The target is a DUF4258 domain-containing protein, with this sequence: MRFTKHAEDKLKLLKEHGFNIPENFVEEVVRSPDFITYEKYGRKAAYRRLDDRLALRVIYEEVGNEIVVVTVMVVRRARYEKNSVR

The starting binder is a nanobody, numbered sequentially along its chain: QVQLQESGGGLVQPGGSLRLSCAASGFNVNTYTMGWFRQAPGKEREFVAASSYVGGSTNYADSVKGRFTISTDNAKNTVYLQMNSLNSGDTAVYYCAASRTATARLRSPSEYDYWGQGTQVTVSS

In silico complex, binder last:
Amino acid sequence: MRFTKHAEDKLKLLKEHGFNIPENFVEEVVRSPDFITYEKYGRKAAYRRLDDRLALRVIYEEVGNEIVVVTVMVVRRARYEKNSVR
Amino acid sequence: QVQLQESGGGLVQPGGSLRLSCAASGFNVNTYTMGWFRQAPGKEREFVAASSYVGGSTNYADSVKGRFTISTDNAKNTVYLQMNSLNSGDTAVYYCAASRTATARLRSPSEYDYWGQGTQVTVSS
């Protein structure tokens, strides 16, 4: 599993805003998510709860046998939990 | 298979110290919130301490703050609870627990997904 430069830059930005998210946590989110959505261009979004209000959203794609993390962001759980009730 | 195994419990005099260990397998302790709980006879399981590598944060129950320290050794995949200045109120079975939720602010047992078998700590004169 590898990270794009954009994903690495997003992790630095999150850290500057108080979210110290190591790359191995991002890898765990992709391997064992709370919820997955399907995104544009064949990408997937993996979600993992951070606390009672927030989750990490990891956009990734599968290129052959490799997973590439495209970007990461912090989102409110209420958005994805509505979509996961099926 | 996820497993948590506590060790290091025993009999100690008031004012003494113990270090509890929790060896984890089936996951990496540096990707989960790790917590310690305790249960005295006839009481409900209560929060003691938690550590989350996200934000590098820790959280302690008020009754143990300043006396207990949670820490991790990632190379051994092990979580510790250093307990100092022990008193009779600290007598309990101590449980290690792990949560997929990244924050150390998790104080409820229902927030934790995996549990160890427990180790007895007895503080008596």

All structures and changes in binding described here are computed predictions, not measurements.

## Mutant 1: Arg100 to Gly

Given Arg100 to Gly in the binder's CDR3, the model expects diminished binding. Glycine removes a long, positively charged side chain and loosens the backbone. Neither the starting design nor the mutant docks convincingly, however, so we cannot trace the loss to a contact. Arg100 stays.

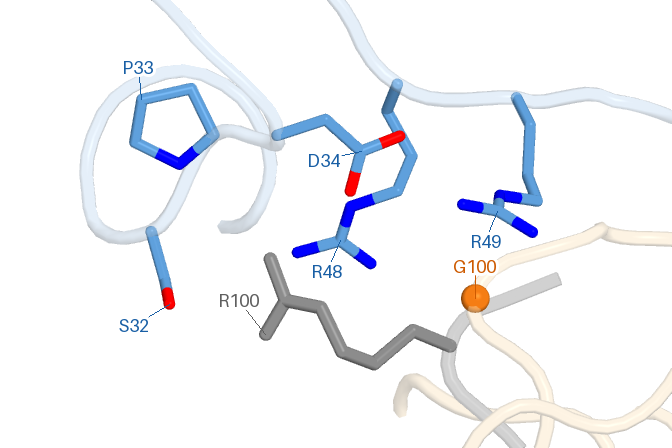
Arg100 to Gly near target Ser32, Asp34, Arg48 and Arg49, with the old side chain in gray, the new one in orange and target residues in blue. Throughout, dashed lines are the polar contacts of just the one model drawn; a bond that most other predictions lack is treated as absent in the text.

## Mutant 2: Thr31 to Gly

With Thr31 to Gly in CDR1, the complex is predicted to form less readily. The mutation strips away a small polar side chain, but with no reliable placement before or after, the cause remains open. The starting design is still the best so far.

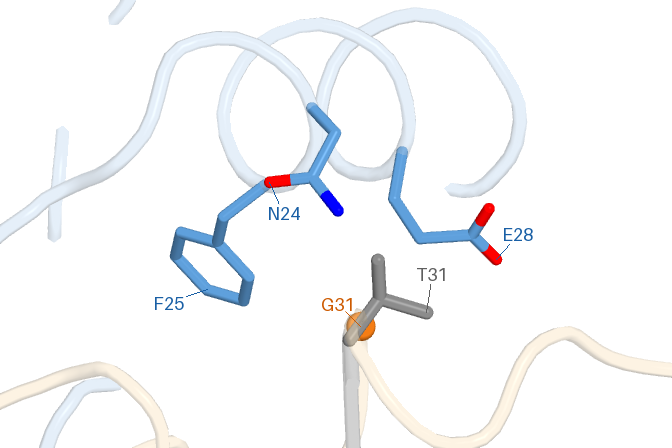
Thr31 to Gly, with target Asn24, Phe25 and Glu28.

## Mutant 3: Arg100 to Asn

For Arg100 to Asn, the computed verdict is a loss. Asparagine can still make hydrogen bonds, but it is shorter and uncharged. Since glycine also fares worse, arginine's reach or charge may matter, though the docking is too uncertain to show how. We keep the arginine.

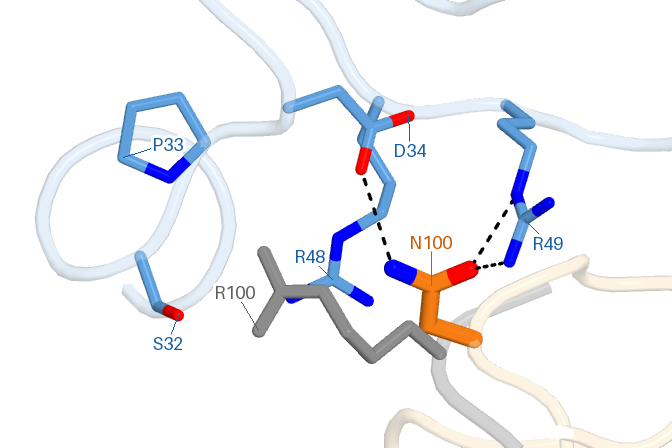
Arg100 to Asn, with target Ser32, Pro33, Asp34, Arg48 and Arg49.

## Mutant 4: Tyr53 to Trp

Introduced into CDR2, Tyr53 to Trp leaves the predicted affinity about the same. One aromatic replaces another, and the binder still finds no definite position on the target, so we learn little about this site's preferences. The mutation is not carried forward.

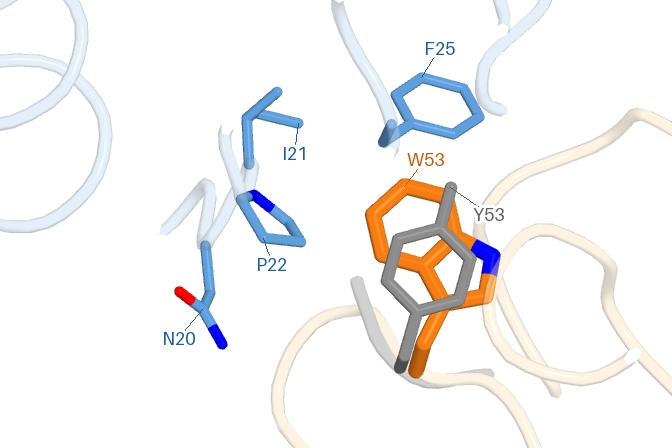
Tyr53 to Trp, with target Asn20, Ile21, Pro22 and Phe25.

## Mutant 5: Thr31 to Phe

Given Thr31 to Phe, the model expects improved binding. For the first time, the nanobody settles into a credible pose. The new CDR1 ring lies against Asn24, Phe25 and Glu28 on a target helix, while the backbone of binder residue 31 hydrogen-bonds to target Arg48.

A broad, nonpolar ring can cover the target's phenylalanine and the neighboring side chains far more fully than threonine can, which plausibly gives the loop an anchor. This mutant becomes the best design so far.

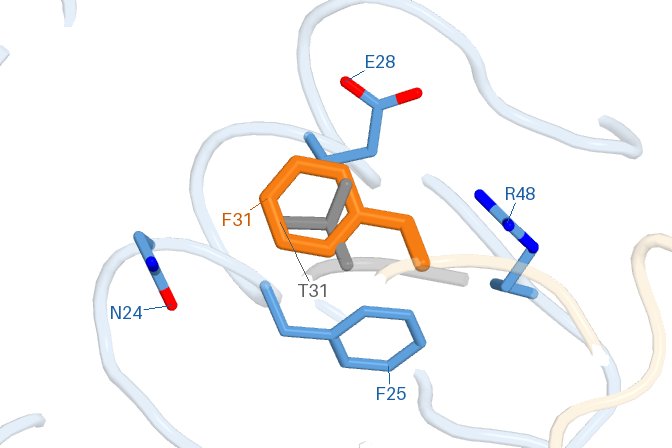
Thr31 to Phe, with target Asn24, Phe25, Glu28 and Arg48.

## Mutant 6: Gly55 to Phe

When Gly55 to Phe is added in CDR2, the complex is predicted to form more readily. The glycine has no lasting contact, whereas the ring rests against Phe19, Leu50 and Asp51, bridging two target loops. Its neighbors engage too: binder Tyr53 touches target Asn20 and hydrogen-bonds to it through the tyrosine's backbone, and binder Val54 makes a main-chain hydrogen bond with the backbone of Asn20.

In exchange, binder Arg100 loses its hydrogen bonds to target Ser32, and binder Asp113 its salt bridge to target Arg49. Burying nonpolar surface and seating CDR2 apparently outweigh those losses. Phe55 is kept alongside Phe31.

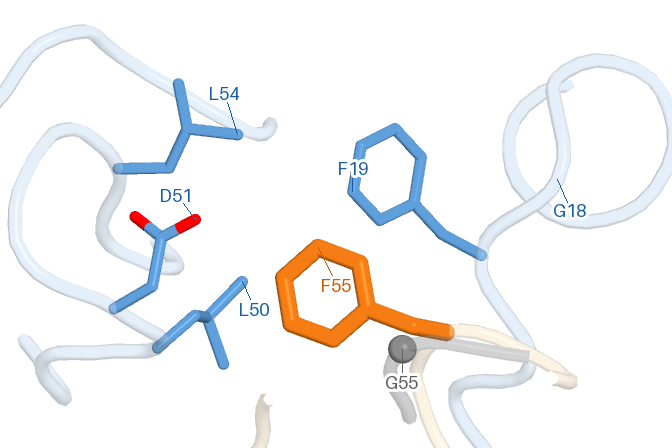
Gly55 to Phe, with the old binder laid onto the new pose beside target Gly18, Phe19, Leu50, Asp51 and Leu54.

## Mutant 7: Ala102 to Pro

For Ala102 to Pro in CDR3, the computed verdict is a large gain. Alanine touches target Leu50 and shares a backbone hydrogen bond with it. Proline, which has no amide hydrogen to donate, keeps the packing but loses that bond. Nearby, binder Arg100 recovers its hydrogen bond to the backbone of target Ser32.

The contacts alone hardly account for so large an effect. My inference is that proline stiffens CDR3 in a shape that suits the target, while offering a compact nonpolar surface to the leucine. The best design so far now carries Phe31, Phe55 and Pro102.

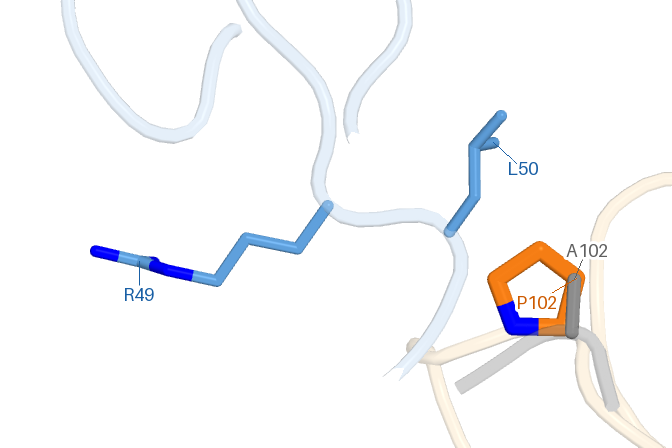
Ala102 to Pro, with target Arg49 and Leu50.

## Mutant 8: Phe31 to Tyr

Introduced into this design, Phe31 to Tyr compromises the predicted affinity. Tyrosine meets the same target residues, Asn24, Phe25 and Glu28, and preserves the backbone hydrogen bond to Arg48, so the contacts do not explain the drop. Perhaps the added hydroxyl gives up water without finding a partner. Phe31 stays.

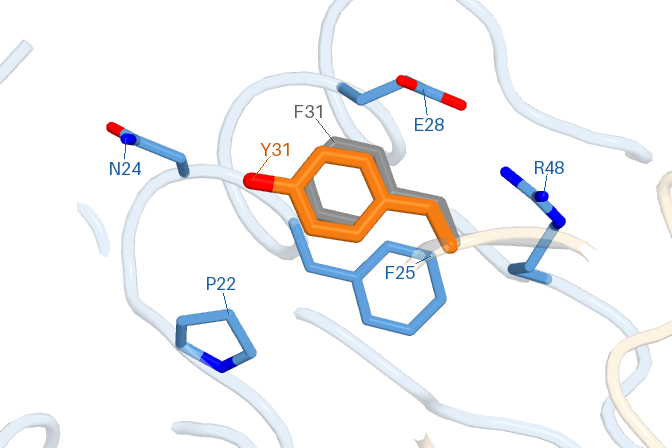
Phe31 to Tyr, with target Pro22, Asn24, Phe25, Glu28 and Arg48.

## Mutant 9: Tyr32 to Asn

Given Tyr32 to Asn in CDR1, the model expects essentially unaltered binding. The tyrosine only grazes target Glu28 and Arg48, and asparagine trades this for a hydrogen bond to Arg48. The ring therefore seems dispensable, but the new bond brings no net benefit, perhaps because it merely replaces bonds to water. We retain Tyr32.

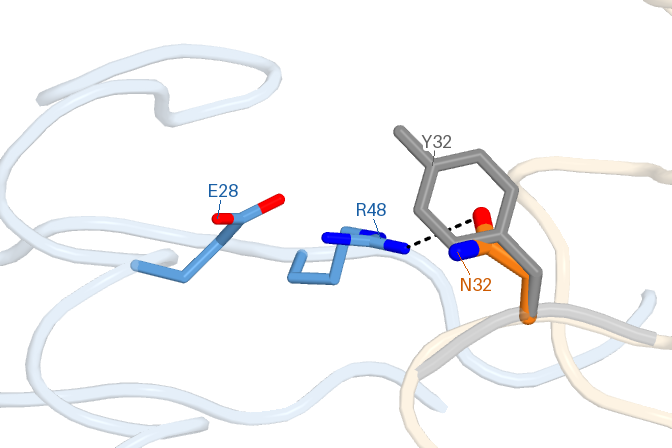
Tyr32 to Asn, with target Glu28 and Arg48.

## Mutant 10: Pro102 to Tyr

With Pro102 to Tyr, the complex is predicted to form far less readily. Locally, tyrosine has more contacts: it touches target Phe25 as well as Leu50, and restores the backbone hydrogen bond to Leu50. But binder Val54 loses its hold on Phe25, and binder Arg105 its salt bridge to target Asp51.

The bulky ring probably competes with Val54 for space, while CDR3 loses proline's restraint. Both alanine and tyrosine make the backbone bond and both trail proline, suggesting that loop shape matters more here. Pro102 stays.

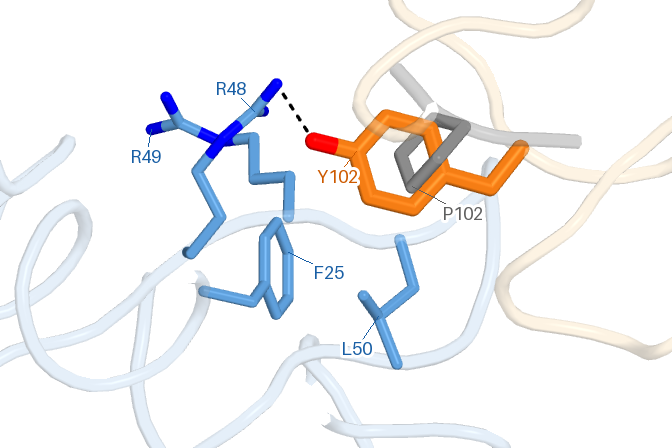
Pro102 to Tyr, with target Phe25, Arg48, Arg49 and Leu50.

## Mutant 11: Phe55 to Ile

For Phe55 to Ile, the computed verdict is a large loss. Of the ring's three target partners, isoleucine keeps Phe19 and lets go of Leu50 and Asp51. It is still hydrophobic, but shorter and branched close to the backbone, and seems unable to span the two loops. Phe55 is retained.

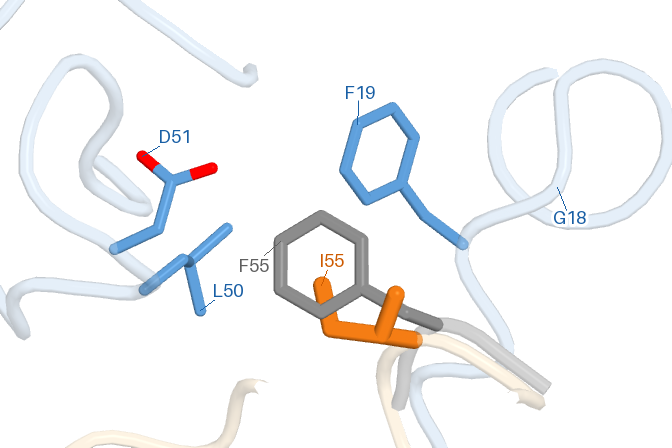
Phe55 to Ile, with target Gly18, Phe19, Leu50 and Asp51.

## Mutant 12: Tyr53 to Leu

Introduced into CDR2, Tyr53 to Leu severely compromises the predicted affinity. Tyrosine lies against target Asn20 and Pro22, with its backbone bonded to Asn20; leucine holds no consistent contact. Binder Val54 also loses its backbone bond with Asn20, and Phe55 slips off target Asp51.

Binder Arg100 picks up hydrogen bonds to target Ser32 and the Pro33 backbone, but also approaches the like-charged Arg49. I read this as CDR2 losing its seat once the flat ring is gone, with no adequate compensation from CDR3. Tyr53 stays.

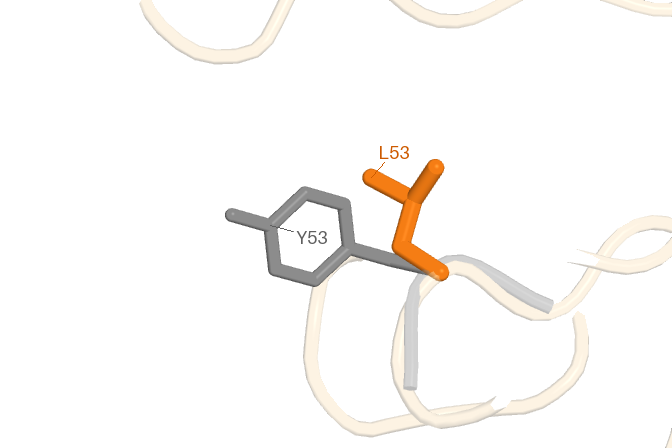
Tyr53 to Leu, with the old binder laid onto the new pose and no target residue close enough to draw.

## Mutant 13: Tyr53 to Phe

Given Tyr53 to Phe, the model expects diminished binding, though less so than with leucine. Only a hydroxyl is removed, yet the pose shifts and residue 53 loses its contacts with target Asn20 and Pro22. Binder Val54 loses its backbone bond with Asn20, and Phe55 moves from target Phe19 and Leu50 to Ile21, Pro22 and Phe25.

Tyrosine's hydrogen bond comes from its backbone, so the hydroxyl's role is not evident. A ring with a polar group may favor this seating, which would fit the tolerance for tryptophan, although that mutant lacked a dependable pose. We keep Tyr53.

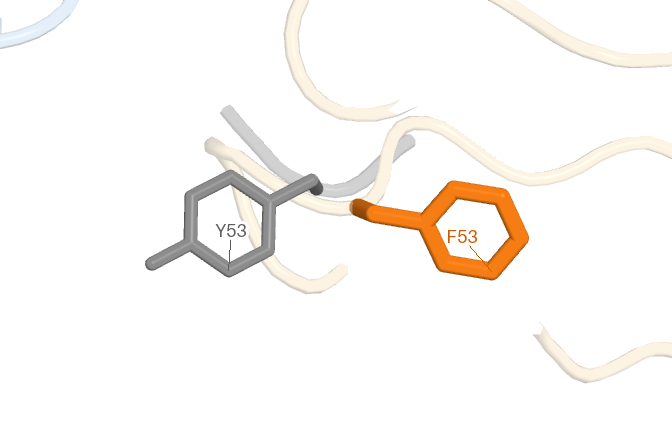
Tyr53 to Phe, with the old binder laid onto the new pose and no target residue within drawing distance.

## Mutant 14: Phe55 to Leu

With Phe55 to Leu, the complex is predicted to form much less readily. Like isoleucine, leucine reaches target Phe19 but not Leu50 or Asp51, and binder Tyr53 also loses touch with target Pro22. Two differently branched side chains give the same result, suggesting that the site needs the ring's length and flat face. The best design so far is unchanged.

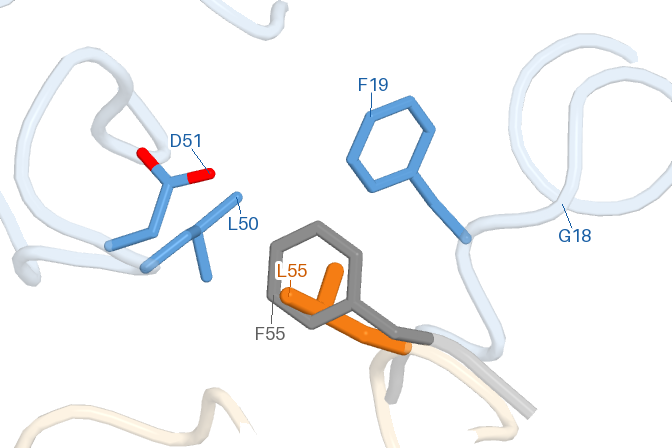
Phe55 to Leu, with target Gly18, Phe19, Leu50 and Asp51.

## Mutant 15: Tyr32 to Asp

For Tyr32 to Asp, the computed verdict is a large loss. Tyrosine brushes target Glu28 and Arg48 only lightly, yet with aspartate the binder can no longer be placed reliably. Asparagine is nearly the same size and is tolerated, so charge is the likely cause. Repulsion from Glu28 may outweigh attraction to Arg48, though no trustworthy pose confirms it. Tyr32 stays.

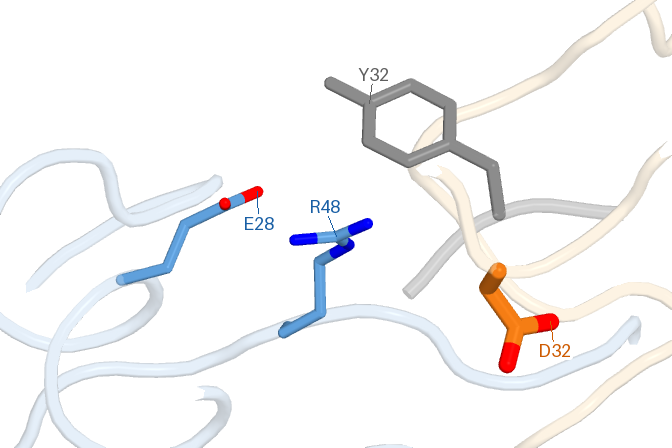
Tyr32 to Asp, with the mutant laid onto the earlier design's pose beside target Glu28 and Arg48.

## Mutant 16: Phe31 to Asp

Introduced into CDR1, Phe31 to Asp sharply lowers the predicted affinity. The ring that covers target Asn24, Phe25 and Glu28 is gone, and the docking becomes uncertain, as it is with threonine or glycine here. Aspartate offers little nonpolar surface and would probably put a negative charge near Glu28. Phe31 is retained.

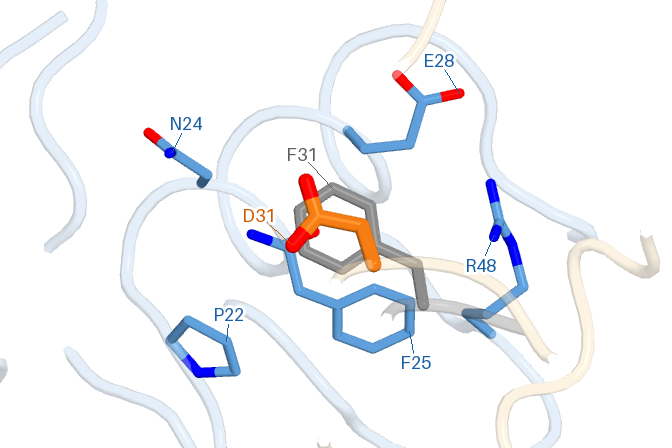
Phe31 to Asp, with target Pro22, Asn24, Phe25, Glu28 and Arg48.

## What this target wants from a binder

The best design overall is mutant 7, combining Thr31 to Phe, Gly55 to Phe and Ala102 to Pro. It is predicted to bind far better than the starting nanobody, with a confidently modelled interface.

Its sequence is: QVQLQESGGGLVQPGGSLRLSCAASGFNVNFYTMGWFRQAPGKEREFVAASSYVFGSTNYADSVKGRFTISTDNAKNTVYLQMNSLNSGDTAVYYCAASRTPTARLRSPSEYDYWGQGTQVTVSS

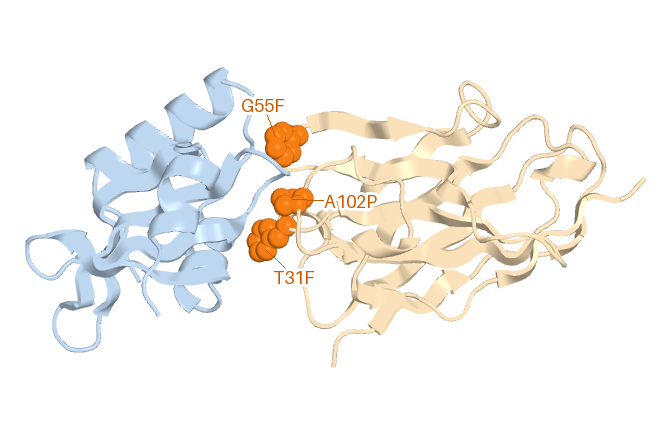
The whole final complex, with the target in pale blue, the binder in pale orange and the side chains that differ from the start as orange spheres.

The predictions favor three aromatic anchors on the binder. Position 31 wants phenylalanine against the target helix at Asn24, Phe25 and Glu28. Position 55 wants phenylalanine to reach from target Phe19 across to Leu50 and Asp51. Position 53 does best with tyrosine against target Asn20 and Pro22, while the neighboring binder Val54 pairs with the Asn20 backbone and touches Phe25.

In CDR3, they favor a compact, rigid proline at 102 against target Leu50, flanked by binder Thr101 and Thr103, which touch target Asp51. Two binder arginines meet the target's acidic residues. Arg100 forms a salt bridge with Asp34, bonds to the Ser32 backbone, and lies against Arg48 despite the shared charge, bonding to it through its own backbone. Arg105 pairs with Asp51 and Asp52, though it was never mutated to test its contribution.

The models disfavor aspartate at binder positions 31 and 32, aliphatic replacements at 53 and 55, a bulky tyrosine at 102, and glycine or asparagine at 100. Even swapping phenylalanine and tyrosine at 31 or 53 carries a predicted cost. An extra hydrogen bond or contact appears to be worth less than keeping the rings seated and the loops in shape.